Designing a minibinder against a Lysobacter immunity protein

The target is immunity protein 10 of a polymorphic toxin system from Lysobacter.

Target sequence: MKTYPIEEVHSGEDDCLWVSLGFVSESDPLDVLHIVCAYEVEPQDREHGMDAIYLERDDQSRGGYGGAQRILVDERAVEVRLNEAGRALLEFEDSLCLLWPAELAGKAEALRILGRMRECESGRAIELA

Starting binder sequence: MRFLEKVIFIGARRLRDRFIVTYQEIMEALENGDDDDEELEELIEKLGELYPKIVPINVREMVEYLKSLIENR

Modelled complex:
Amino acid sequence: MKTYPIEEVHSGEDDCLWVSLGFVSESDPLDVLHIVCAYEVEPQDREHGMDAIYLERDDQSRGGYGGAQRILVDERAVEVRLNEAGRALLEFEDSLCLLWPAELAGKAEALRILGRMRECESGRAIELA
Amino acid sequence: MRFLEKVIFIGARRLRDRFIVTYQEIMEALENGDDDDEELEELIEKLGELYPKIVPINVREMVEYLKSLIENR
Repeated sequence: MKTYPIEEVHSGEDDCLWVSLGFVSESDPLDVLHIVCAYEVEPQDREHGMDAIYLERDDQSRGGYGGAQRILVDERAVEVRLNEAGRALLEFEDSLCLLWPAELAGKAEALRILGRMRECESGRAIELA
Repeated sequence: MRFLEKVIFIGARRLRDRFIVTYQEIMEALENGDDDDEELEELIEKLGELYPKIVPINVREMVEYLKSLIENR
């Protein structure tokens, strides 16, 4: 498990639900994990494995679906447990734990949006602890 | 502001991926010699509907090219 403080957060409700968590990693002082969830799943999505959470690290060359075995969310952290595919896609050797600082602008909205992802079929990996 | 640049298009990631898999389905049908031109045209129309919501212009050119491949086979 690699653990990082969250430095910056943005989130939104556009074509999809999304949350982006900025952190400082060993390789990038402006690293970011994007967590993306569809509102509704289409049959085409299921045929292509797009009926799951989309994770992306930094840019779209390190992104894909179904890499999150579980995402535990609470007031302390966003803990992302990666399966083998997720570790390969994101280039993380282990699971990822992103810690909320004591105060962070955008935290409350990001938690609300993560809670909404849990209500969606493709957000089933999300658990509120 | 570098972080904001990384998030500017995240809200459209699902549209991007639906576009990509629609394109992949078209290419597979063309490679396999699928004779269902109506189904192919529906996929091409779906492709053309998705792209303007995400990224400008080069996809409209791609849609016209793909339609020309169907017309000339």

All structures and changes in binding described here are computed predictions, not measurements.

Q: Does the candidate with binder mutations Arg13Lys and Lys46Glu lose affinity for the target?

A: Yes, predicted affinity falls. In the starting binder, Arg13 forms a salt bridge with target Glu56, while Lys46 forms one with target Glu42 and hydrogen-bonds to target Gln44. The candidate cannot be placed reliably on the target. Shorter reach at position 13 or charge repulsion at 46 could be responsible.

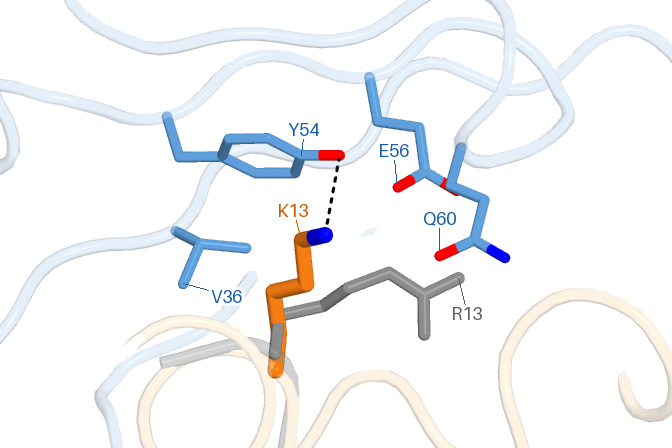
Binder mutation Arg13Lys, with the old side chain gray, the new one orange, and target Val36, Tyr54, Glu56 and Gln60 blue. Throughout, dashed lines are the polar contacts of just the one model drawn; the text counts only contacts that most of the models share.

Q: True or false: with Arg13Glu, the binder no longer binds as well as the starting design.

A: True, it is predicted to bind far less well. Binder Arg13 rests against target Tyr54 while pairing with target Glu56. The new geometry is uncertain, but glutamate probably turns that attraction into repulsion.

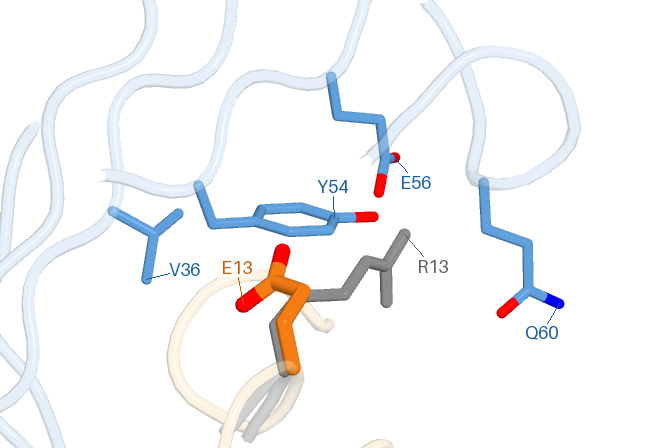
Binder mutation Arg13Glu, with target Tyr54, Glu56 and Gln60.

Q: Consider Arg14Tyr. Does it raise, lower or preserve binding?

A: It lowers predicted binding. Binder Arg14 lies against target Cys16, Val36, Ala38, Met50 and Tyr65, forms a salt bridge with Asp45 and hydrogen-bonds to the Met50 backbone. No dependable complex emerges with tyrosine, whose rigid ring may be unable to follow arginine's flexible path.

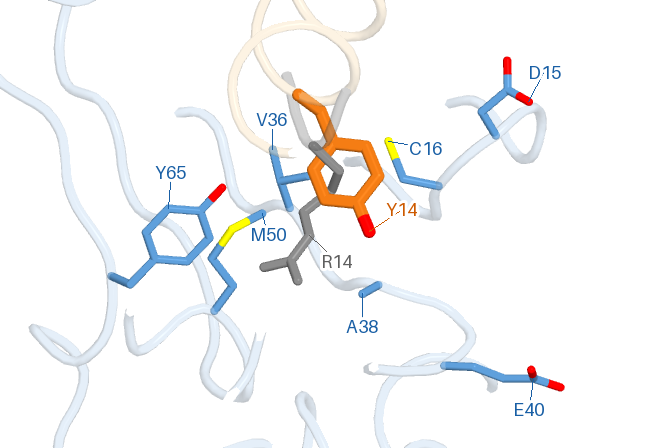
Binder mutation Arg14Tyr, with target Cys16, Val36, Ala38, Met50 and Tyr65.

Q: Is the Arg18Gln candidate going to bind the target worse?

A: Yes, far worse in the prediction. Binder Arg18 makes salt bridges with target Glu42 and Asp45 and a hydrogen bond to the backbone of target Glu40. Glutamine's contacts are unresolved, but this acidic patch seems to need the positive charge that it lacks.

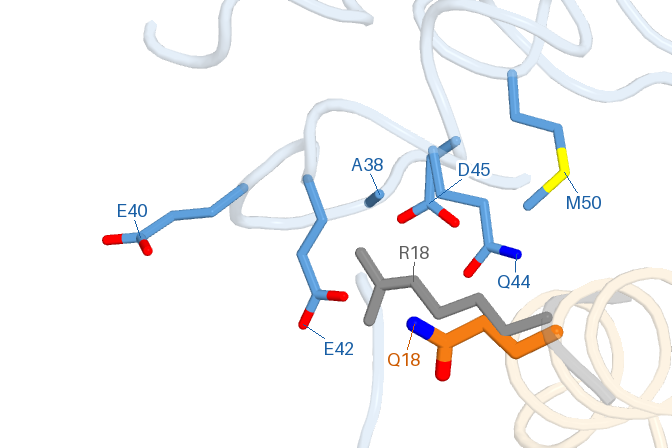
Binder mutation Arg18Gln, with target Glu40, Glu42 and Asp45.

Q: Could Lys6Trp boost the binder's affinity?

A: No, it is expected to reduce it. Binder Lys6 pairs with target Asp28 and Asp58, hydrogen-bonds to the Leu30 backbone and touches Val32. The candidate's placement is unclear, but a bulky, neutral ring is probably a poor substitute for a positive charge between acids.

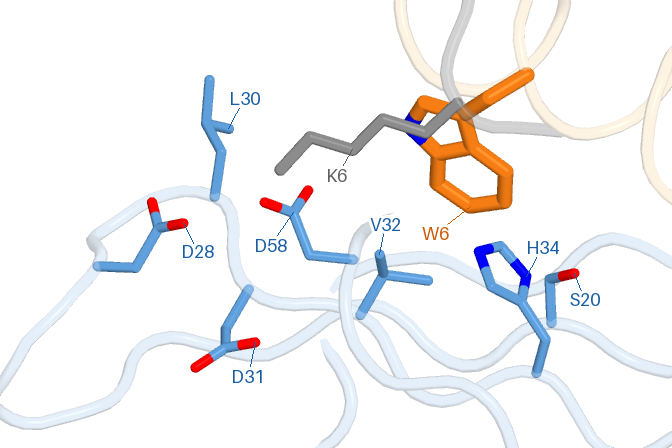
Binder mutation Lys6Trp, with target Asp28, Leu30, Val32 and Asp58.

Q: After the Val7Lys and Arg14Gln mutations, does binding go down?

A: No, predicted binding stays about level, and the starting design is retained. Binder Lys7 keeps valine's contact with target Trp18 but not with Ser20. Binder Gln14 gives up target Cys16, Val36 and the Asp45 salt bridge, yet still touches Ala38 and Tyr65 and hydrogen-bonds to the Met50 backbone. Elsewhere, binder Lys6 loses its bridge to target Asp28, while binder Gly11 gains a backbone hydrogen bond to target Cys16. The retained and new bonds may offset the losses, though neither mutation is tested alone.

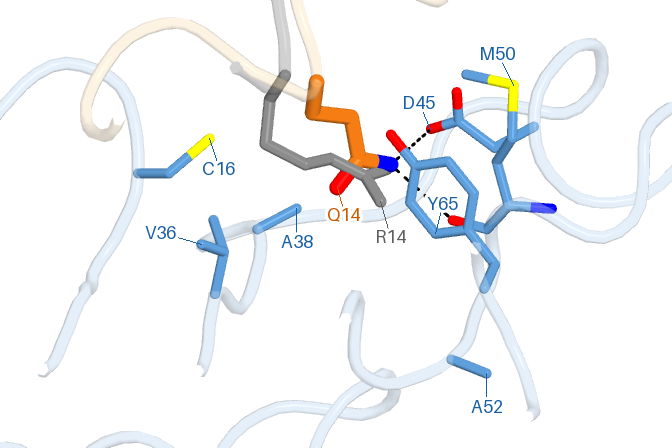
Binder mutation Arg14Gln, with target Ala38, Asp45, Met50 and Tyr65.

Q: Does the Arg2Glu candidate lose affinity for the target?

A: No, it gains predicted affinity and becomes the best design so far. Binder Arg2 only grazes target Leu30, and the glutamate makes no lasting contact with the target, so the contacts do not explain the gain.

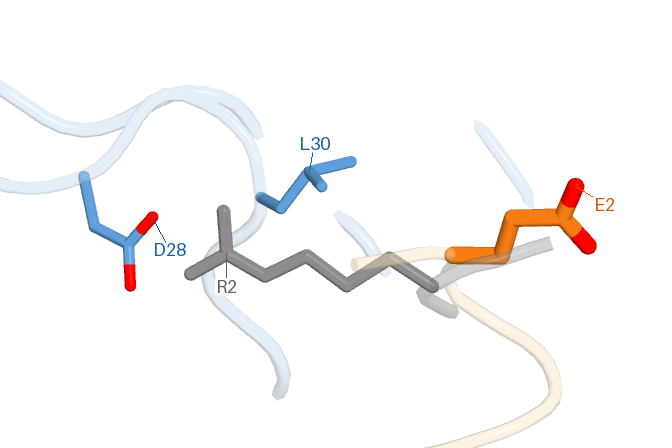
Binder mutation Arg2Glu, with target Asp28 and Leu30.

Q: True or false: with Met1Ser, the binder no longer binds as well as the best design so far.

A: False, it is predicted to bind better, and Met1Ser is carried forward with Arg2Glu. Neither methionine nor serine at the binder's tip holds on to the target here, leaving the cause open.

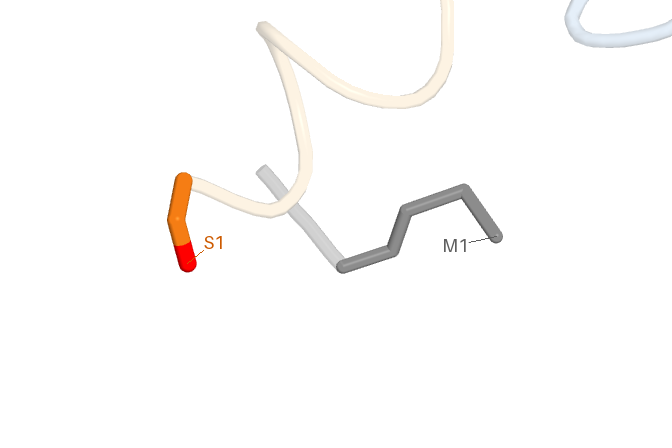
Binder mutation Met1Ser, with the old binder laid onto the new pose and no target residue near enough to draw.

Q: Consider Asp17Thr. Does it raise, lower or preserve binding?

A: It lowers predicted binding sharply. Asp17, in the binder's second helix, sits against target Met50 and Tyr65 and hydrogen-bonds to the latter. The candidate yields no trustworthy arrangement. Branched, neutral threonine may be unable to meet the tyrosine hydroxyl as a carboxylate does.

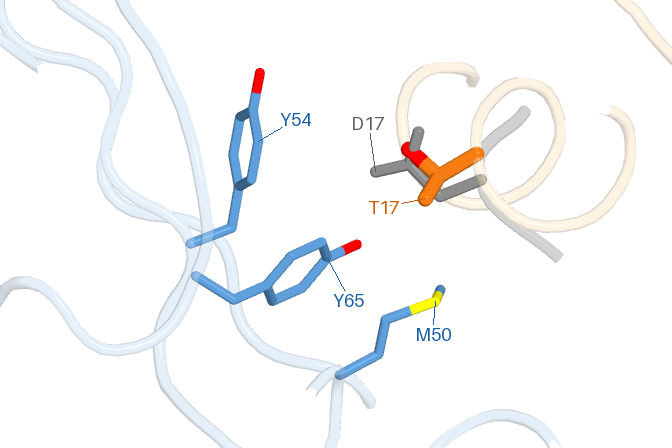
Binder mutation Asp17Thr, with target Met50, Tyr54 and Tyr65.

Q: Is the candidate with Phe3Trp and Glu61Lys going to bind the target worse?

A: No, it is predicted to bind far better, and both mutations join the best design so far. In the binder's first helix, Phe3 touches target Glu8, His10, Gly22 and Val32. Tryptophan leaves His10 but keeps the rest, reaches target Glu7, Phe23 and Leu30, and hydrogen-bonds to the Asp31 backbone. Its larger ring carries an NH donor that phenylalanine lacks.

In the binder's third helix, Glu61 has no stable target partner, whereas Lys61 forms a salt bridge with target Asp14. Binder Arg60 now pairs with that aspartate too, and binder Ser1 hydrogen-bonds to target Glu8. Both mutations plausibly help, but their shares cannot be separated.

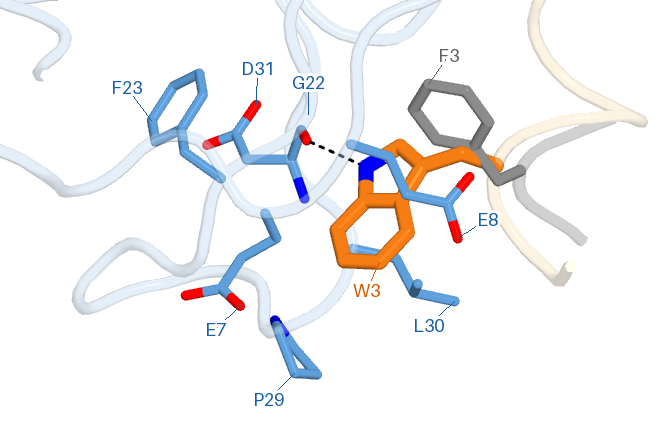
Binder mutation Phe3Trp, with target Glu7, Glu8, Gly22, Phe23, Leu30 and Asp31.

Q: Could Arg14Glu boost the binder's affinity?

A: No, it is expected to reduce it greatly. The new contacts are uncertain, but glutamate would bring a negative charge toward target Asp45, arginine's salt-bridge partner. Unlike arginine or glutamine, its side chain also cannot donate a hydrogen bond to the backbone of target Met50.

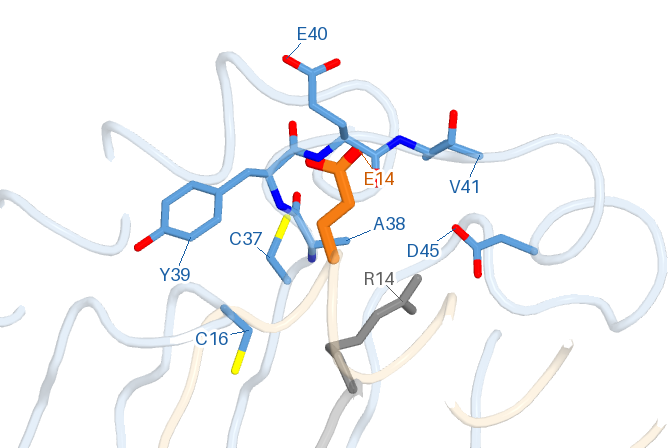
Binder mutation Arg14Glu, laid onto the earlier design's pose, with target Cys16, Ala38, Glu40 and Asp45.

Q: After the Val21Ala mutation, does binding go down?

A: Yes, predicted binding drops steeply. Binder Val21 nestles against target Gln44, His48 and Met50, and the smaller alanine no longer reaches Met50. The salt bridges from binder Arg60 and Lys61 to target Asp14 also disappear, so lost nonpolar contact may be only part of the cost.

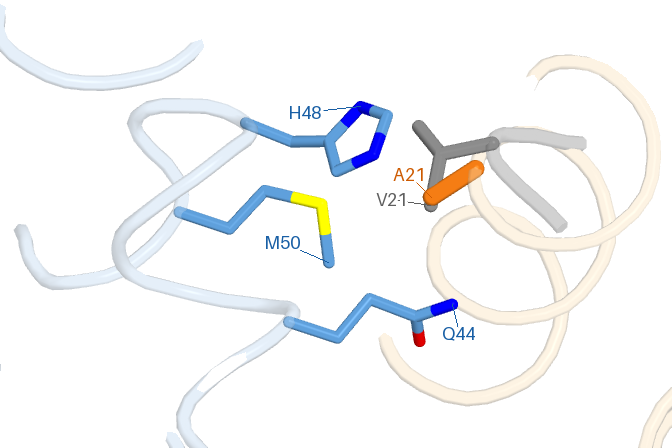
Binder mutation Val21Ala, with target Gln44, His48 and Met50.

Q: Does the Arg13Trp candidate lose affinity for the target?

A: Yes, the predicted loss is large, and no reliable bound structure emerges. Tryptophan might lie against target Tyr54, but it cannot replace arginine's salt bridge to target Glu56. Together with the earlier candidates, this suggests that binder position 13 favors a long, positive side chain.

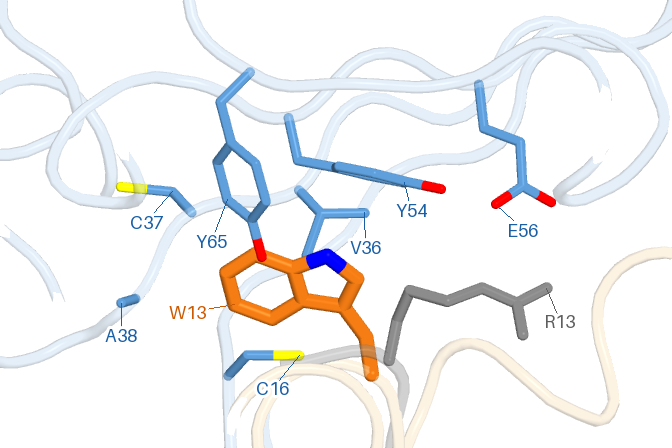
Binder mutation Arg13Trp, with target Val36, Tyr54, Glu56 and Tyr65.

Q: True or false: with Gly11Ala, the binder no longer binds as well as the best design so far.

A: False, it is predicted to bind about as well, though the mutation is not kept. Gly11, in a binder loop, shares a backbone hydrogen bond with target Asp15. Alanine instead touches target Asp14 and Trp18, while binder Lys61 loses its salt bridge. These changes appear to cancel.

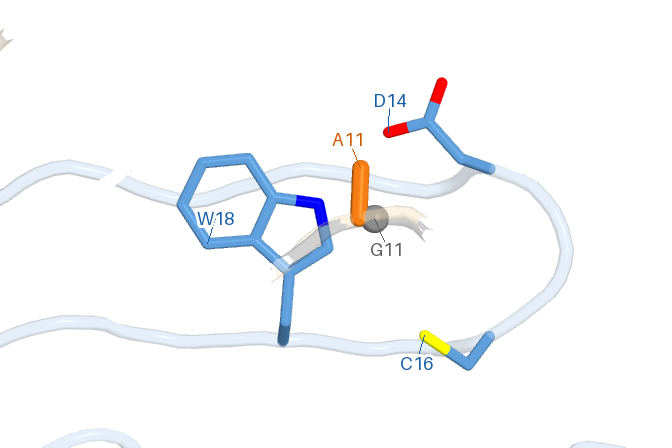
Binder mutation Gly11Ala, with target Asp14, Cys16 and Trp18.

Q: Consider Phe9Asp together with Val21Ala. Does the pair raise, lower or preserve binding?

A: It lowers predicted binding. Binder position 9 makes no persistent target contact with either residue, and Ala21 again falls short of target Met50. This time the salt bridges to target Asp14 survive and binder Arg14 gains a hydrogen bond to target Tyr65, which may be why the loss is smaller than with Val21Ala alone.

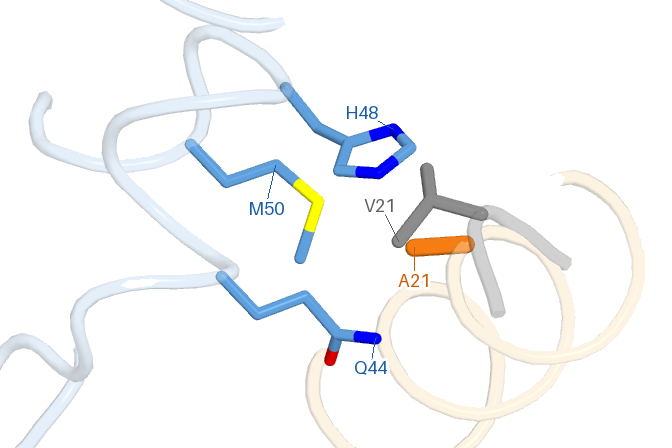
Binder mutation Val21Ala in the paired candidate, with target Gln44, His48 and Met50.

Q: Is the Arg14Pro candidate going to bind the target worse?

A: Yes, modelled binding is worse. Proline still touches target Cys16, Val36 and Ala38 but loses Asp45, Met50 and Tyr65. Hydrogen bonds from binder Gly11 and Arg18 to the target backbone also vanish. Proline has no polar tip and may distort the second helix, either of which could contribute.

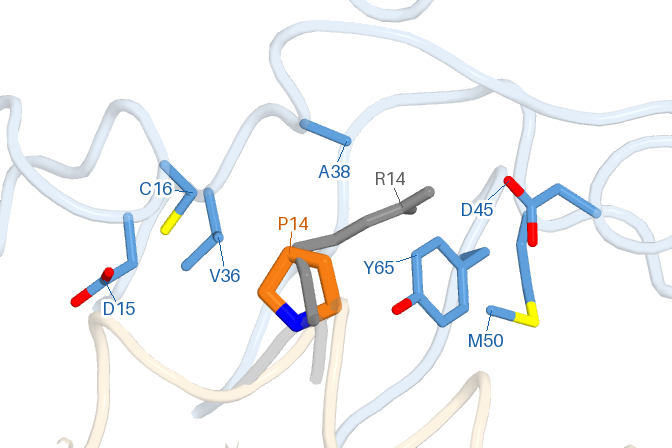
Binder mutation Arg14Pro, with target Cys16, Val36, Ala38, Asp45 and Met50.

Q: Could Glu2Asp boost the binder's affinity?

A: No, it is expected to reduce it greatly. Binder Glu2 by now rests against target Leu30, and the shorter aspartate does too. The distant binder residues Arg60 and Lys61 lose their salt bridges to target Asp14, which may matter, but the local contacts do not explain so large a drop.

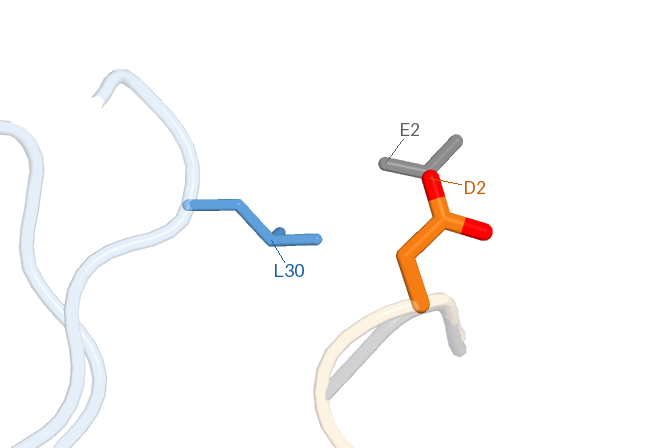
Binder mutation Glu2Asp, with target Leu30.

The best design overall carries Met1Ser, Arg2Glu, Phe3Trp and Glu61Lys. It is predicted to bind far better than the starting design, and its interface is modelled with confidence.

Final binder sequence: SEWLEKVIFIGARRLRDRFIVTYQEIMEALENGDDDDEELEELIEKLGELYPKIVPINVRKMVEYLKSLIENR

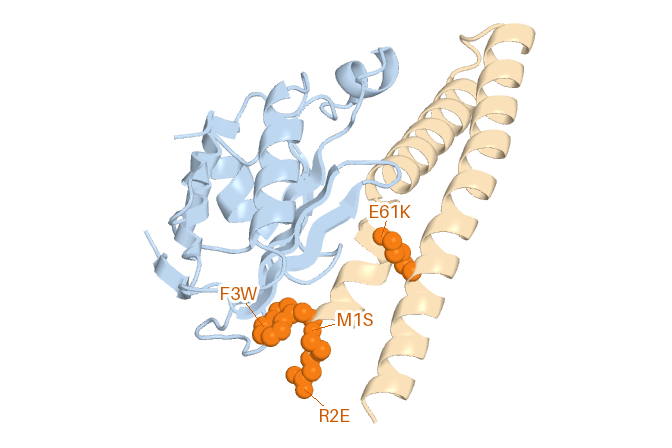
The final complex, with the target pale blue, the binder pale orange and the side chains that differ from the start as orange spheres.

The predictions favor positive binder side chains placed against the target's acids: Lys6 at Asp28 and Asp58, Arg13 at Glu56, and Arg18 at Glu42 and Asp45. Binder position 14 seems to suit a flexible hydrogen-bond donor for the target's Met50 backbone, either arginine or, at least alongside Val7Lys, glutamine. Nearby, they favor binder Asp17 as a partner for target Tyr65, and a nonpolar side chain at binder position 21 large enough to reach target Met50.

They also favor binder Trp3 and Lys61 as a pair, the ring spreading across the target's strands and the lysine joining binder Arg60 at target Asp14. Ser1 and Glu2 are preferred at the binder's tip, for unclear reasons. The predictions argue against acids at binder positions 13 and 14, aromatic rings at 6, 13 and 14, proline at 14, removing the charge at 17 or 18, and shortening Glu2 or Val21.